Q: One lysine on a helix of the target, a bacterial PIN domain nuclease, meets two acidic residues and a tyrosine of an antibody Fv. Here are both partners.

Target: MKDKVFIDTNIFVYAFLKNKSNRIEFQKNKCARELLKNLSNNNINTISTQVCGEYYSALSKYKIPDKTIQQSLDSILEATKVQAITKNSIIKCLSLKNKYNYSYWDSLILSSALESGSSILYSEDMQNNQIINGHLTIKNPFYEILL

Starting Fv: VH: DVQLQESGPSLVKPSQTLSLTCSVTGDAVNSLRWSWIRKFPGNRLEYMGYVFFDGSTLYNPSLKSRISITRDTSKNQYYLDLNSVTTEDTATYYCANSYKGYWGQGTLVTVSA VL: DIVLTQSPATLSVTPGNSVSLSCRASQSVDEDLHWYQQKSHESPRLLIKYADMSESGIPSRFRGRGRGTRFRLSINSVETEDFGMYFCQQDNSFPYTFGGGTKLEIK

How should I read what follows?

A: Structures and binding effects are model predictions, so experiments might disagree. Numbering is sequential along each chain. Antibody residues are marked heavy or light, and unmarked ones, like that Lys30, are the target's.

Q: The first step is light Tyr50Arg + Asp52Glu. The tyrosine lies against Phe26 and Lys30, and the aspartate pairs with Lys20. What happens?

A: Predicted binding is greatly reduced, with no reliable pose. Arginine probably suits this lysine-rich patch poorly.

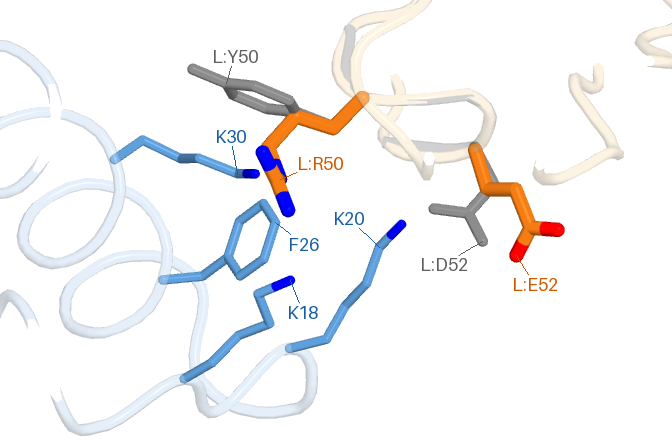
Light Tyr50Arg + Asp52Glu near Lys20, Phe26 and Lys30, with old side chains gray, new ones orange and target residues blue. Throughout, dashed lines are the polar contacts of just the one model drawn; the text follows the consensus of the predictions, so the two can differ.

Q: And heavy Asn30Gly + Ser98Gly? The asparagine touches Tyr143, while the serine has no lasting contact.

A: That is expected to hurt, and the pose becomes uncertain. Two glycines may loosen the loops.

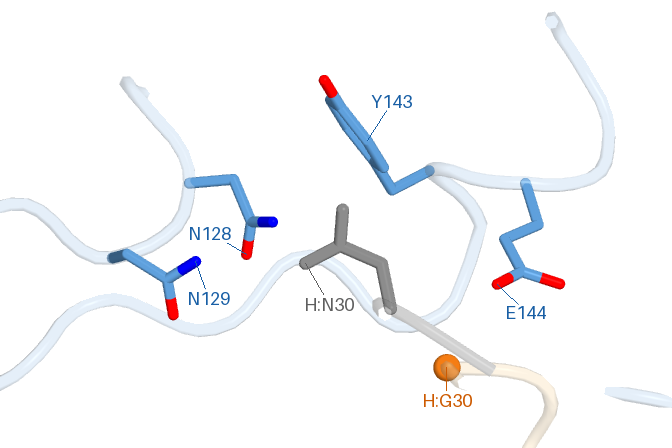
Heavy Asn30Gly near Tyr143.

Q: Light Tyr50Gln + Asn92Lys changes that tyrosine again, plus a residue grazing Lys37.

A: Predicted binding falls sharply, without a dependable pose. Both pairs removing light Tyr50 fare badly, suggesting its ring matters, though neither isolates it.

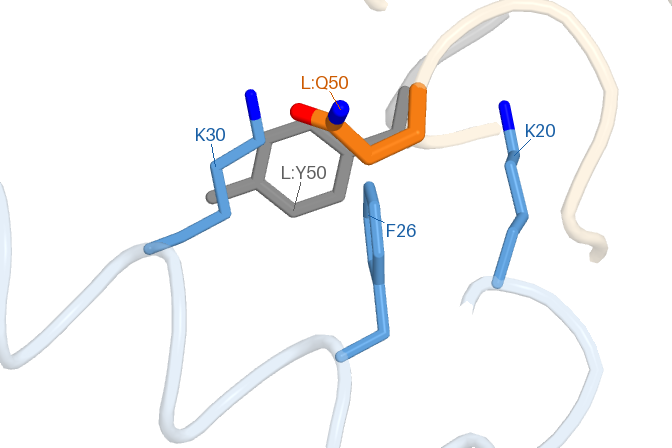
Light Tyr50Gln near Phe26 and Lys30.

Q: What about heavy Phe52Trp + Tyr99Phe? The phenylalanine meets Leu35 and Asn38, the tyrosine Glu144.

A: Predicted binding is essentially unchanged. Tryptophan covers Glu34 and Leu35, and the new phenylalanine reaches Gln27, Glu144 and Ile145. The rings seem interchangeable, and the starting design remains the current lead.

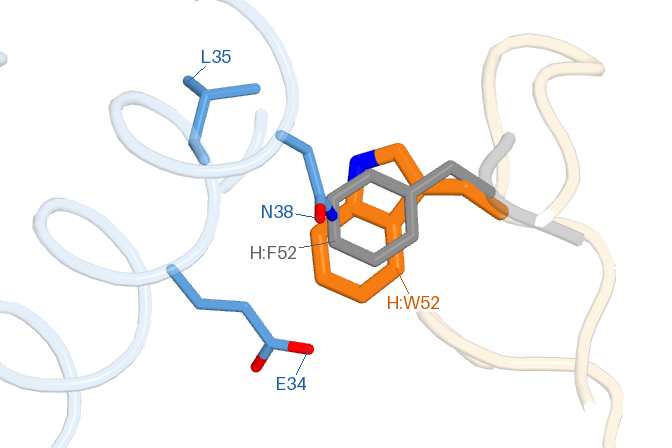
Heavy Phe52Trp near Glu34, Leu35 and Asn38.

Q: Heavy Ser98Ala + light Asp32Lys alters the idle serine and a salt-bridge partner of Lys30.

A: This is expected to hurt badly. No clear pose emerges, plausibly because lysine now faces lysine.

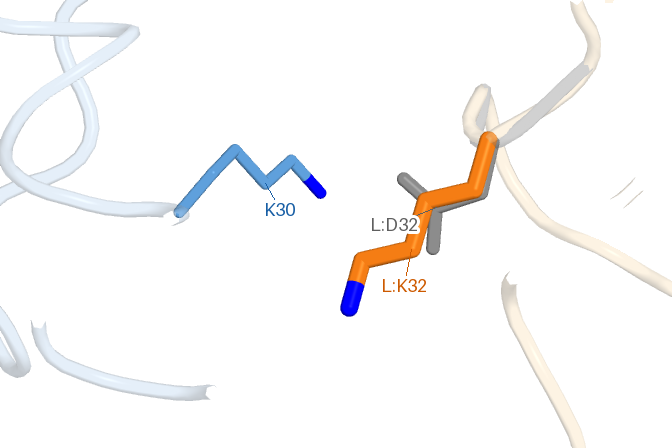
Light Asp32Lys near Lys30.

Q: Take heavy Ser56Gly + light Phe94Tyr. The serine hydrogen-bonds to Asn38 and touches Asn42, while the phenylalanine makes no regular contact.

A: Predicted binding is improved, and both mutations enter the current lead. Glycine only brushes Asn38 and the new tyrosine stays clear, but heavy Tyr50 gains a hydrogen bond to Glu34. Glycine may let its loop settle differently, though either mutation could be responsible.

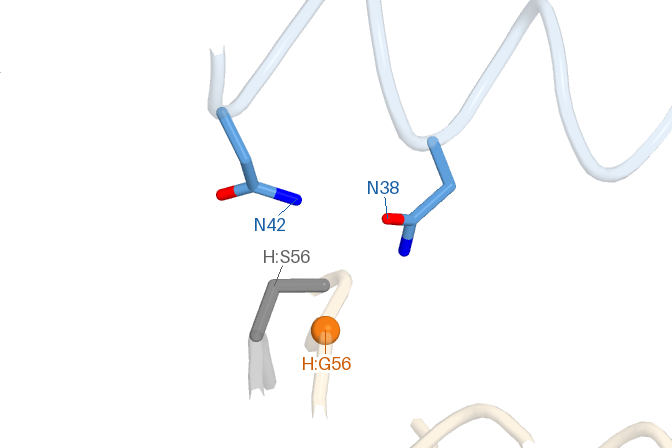
Heavy Ser56Gly near Asn38 and Asn42.

Q: In that design, heavy Asp54 hydrogen-bonds to Tyr122 and heavy Leu58 rests on Asn41. How does heavy Asp54Ser + Leu58Asn fare?

A: It is expected to hurt. Both replacements merely skim the target, so the lost bond and packing are likely causes.

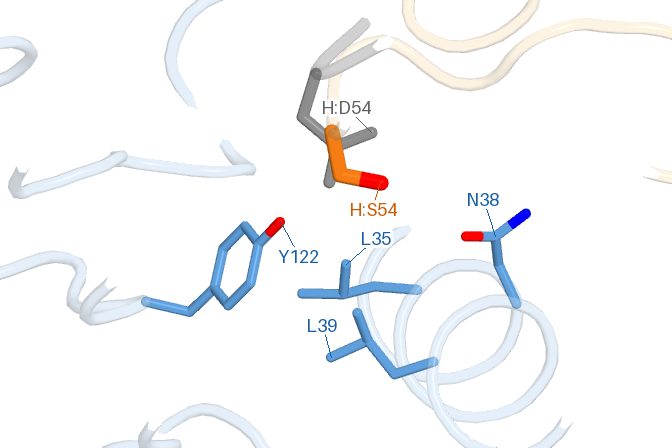
Heavy Asp54Ser near Asn38, Leu39 and Tyr122.

Q: Heavy Arg33Ser + Gly56Asp changes the arginine paired with Glu34 and the glycine beside Asn38.

A: Predicted binding is much reduced. The pose shifts, serine offers Glu34 only a hydrogen bond, and aspartate finds no partner. Losing the salt bridge probably contributes.

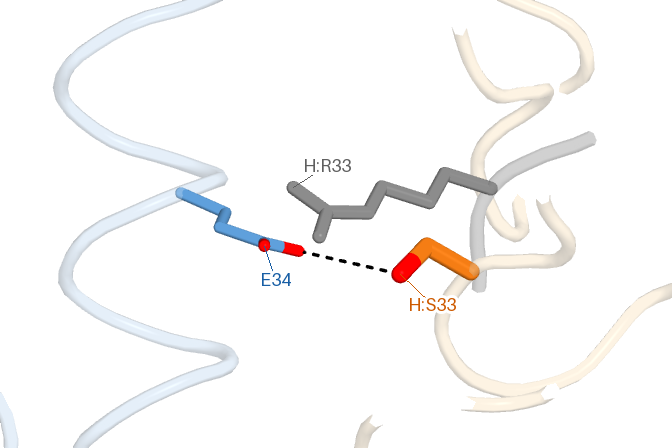
Heavy Arg33Ser near Glu34.

Q: And heavy Val29Lys + light Met53Trp? The valine has no steady partner, and the methionine lies on Lys20 and Phe26.

A: Predicted binding stays about level, so neither is kept. Lysine grazes Glu144 and tryptophan adds Arg23, perhaps offset by contacts lost at Glu34 and Lys37.

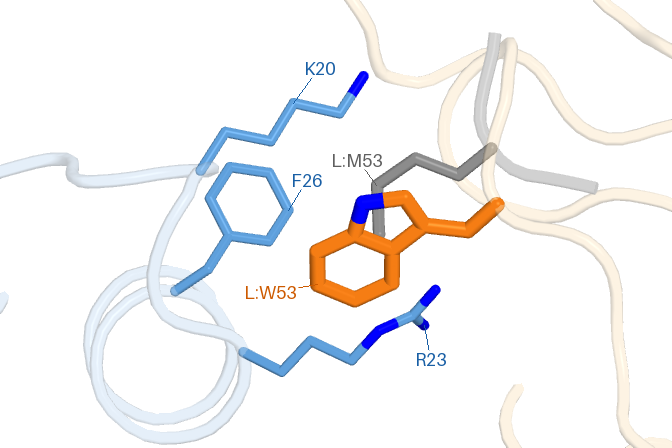
Light Met53Trp near Lys20, Arg23 and Phe26.

Q: Heavy Asp54Gln + Gly56Phe revisits the residues at Tyr122 and Asn38.

A: Predicted binding drops steeply. Glutamine keeps the Tyr122 bond and phenylalanine meets Asn38 and Leu39, but heavy Thr57 loses Asn42 and heavy Leu58 loses Asn41. Extra bulk may displace the loop.

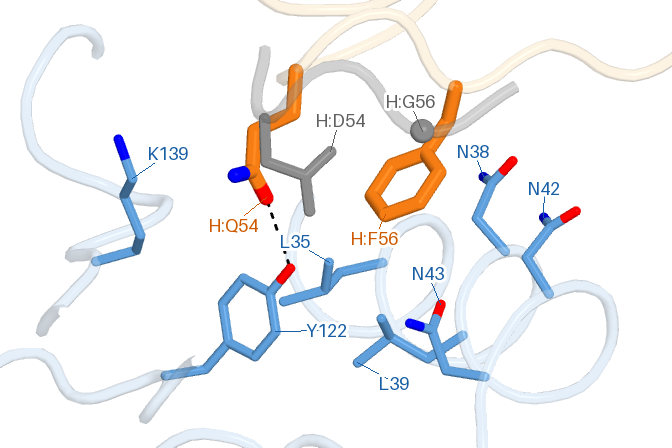
Heavy Asp54Gln + Gly56Phe near Asn38, Leu39 and Tyr122.

Q: What of light Asp32Tyr + Asn92Val? The aspartate pairs with Lys30, and the asparagine now has a backbone hydrogen bond with Lys37.

A: It is expected to hurt greatly, and leaves no trustworthy pose. As with the earlier lysine, losing the acid at Lys30 is a likely cause.

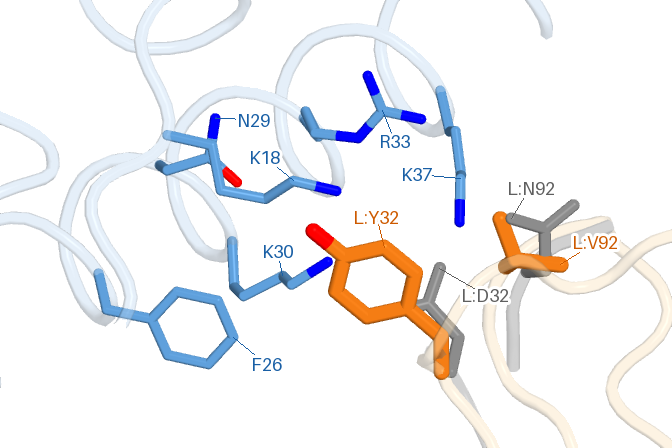
Light Asp32Tyr + Asn92Val near Lys30 and Lys37.

Q: Heavy Asp54Ser + light Asp91Ser removes two acids, hydrogen-bonded respectively to Tyr122 and, through backbone, Lys37.

A: Predicted binding is far weaker, and the placement is uncertain. Every pair replacing heavy Asp54 has lost ground, hinting that a short acid fits there.

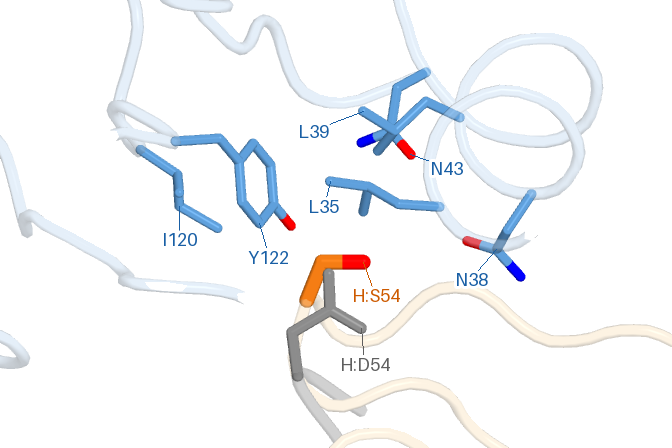
Heavy Asp54Ser near Tyr122.

Q: How about heavy Phe52Ile + Gly56Asp, at the ring now on Glu34 and Leu35 and the glycine by Asn38?

A: Predicted binding is severely reduced, with no settled pose. Aspartate or phenylalanine at heavy position 56 has accompanied a large loss each time, so space may be tight.

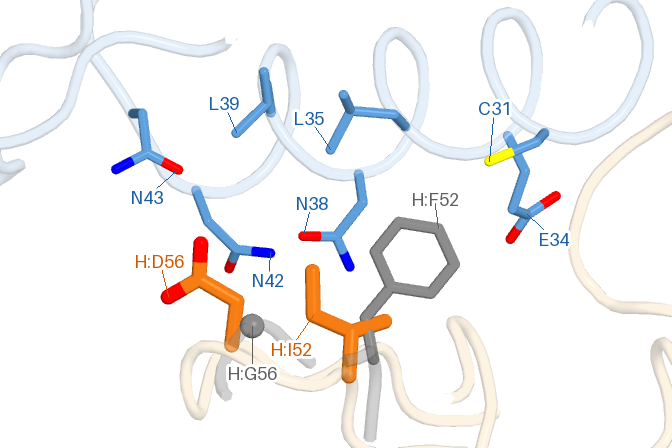
Heavy Phe52Ile + Gly56Asp near Glu34, Leu35 and Asn38.

Q: Heavy Ser31Gly + Phe52Ser changes that same ring and a serine just reaching Glu144.

A: Predicted binding barely moves. Glycine still grazes Glu144, and the new serine makes no lasting contact. The ring appears dispensable, which points suspicion for the previous step toward the aspartate.

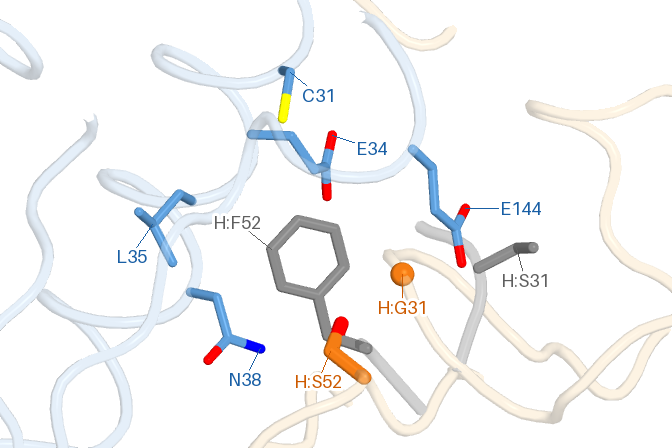
Heavy Ser31Gly + Phe52Ser near Glu34, Leu35 and Glu144.

Q: Consider heavy Ala28Ser + Leu58Tyr. The alanine is free of the target, while the leucine sits on Asn41.

A: This is expected to help greatly, and both join the current lead. Serine stays clear and tyrosine only skims Asn38 and Asn41. Heavy Ser31 gains packing on Glu144 and heavy Phe53 on Leu35, but the contacts don't explain so large a gain.

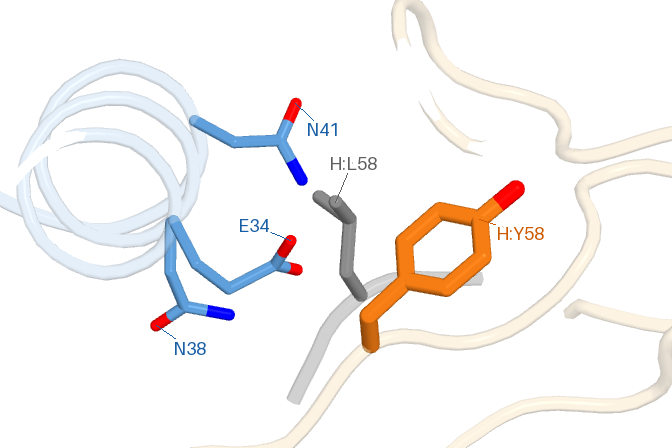
Heavy Leu58Tyr near Asn38 and Asn41.

Q: And heavy Val29Lys + Phe52Tyr? The valine still lacks a partner, and the ring covers Glu34 and Leu35.

A: Predicted binding is improved, and both are kept. The pose shifts: lysine makes backbone hydrogen bonds with Asn129 and Lys139, tyrosine meets Leu35 and Asn38, and heavy Ser31 hydrogen-bonds to Glu144. The same lysine brought no gain in its earlier pairing, so the benefit may depend on its neighbors or on the tyrosine.

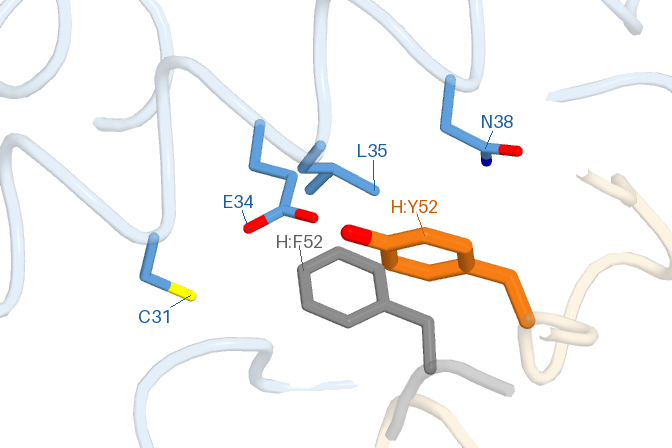
Heavy Phe52Tyr near Glu34, Leu35 and Asn38.

Q: Which design comes out best?

A: This last one, with a confidently modelled interface and predicted binding far better than the start. It carries heavy Ala28Ser + Val29Lys + Phe52Tyr + Ser56Gly + Leu58Tyr and light Phe94Tyr.

Final Fv: VH: DVQLQESGPSLVKPSQTLSLTCSVTGDSKNSLRWSWIRKFPGNRLEYMGYVYFDGGTYYNPSLKSRISITRDTSKNQYYLDLNSVTTEDTATYYCANSYKGYWGQGTLVTVSA VL: DIVLTQSPATLSVTPGNSVSLSCRASQSVDEDLHWYQQKSHESPRLLIKYADMSESGIPSRFRGRGRGTRFRLSINSVETEDFGMYFCQQDNSYPYTFGGGTKLEIK

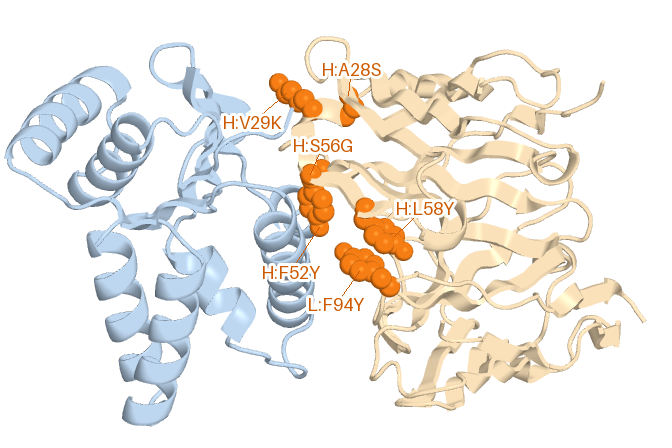
The final complex, target pale blue and binder pale orange, with changed side chains as orange spheres.

Q: So what does this target want?

A: The predictions favor acids at light 31 and 32 facing Lys18 and Lys30, and a tyrosine at light 50 over Phe26 and Lys30. They favor arginine at heavy 33 for Glu34 and aspartate at heavy 54 for Tyr122. Heavy 29 to 31 supply hydrogen bonds around Asn129, Lys139 and Glu144, while rings at heavy 53 and 99 cover Ile120 and Ile145. Glycine suits heavy 56, tyrosine suits heavy 58, and heavy 52 tolerates several side chains.

They disfavor positive charge near Lys30, bulk or an acid at heavy 56, and giving up the salt bridges to Lys30 and Glu34. Since every mutation came paired, these preferences remain inferences.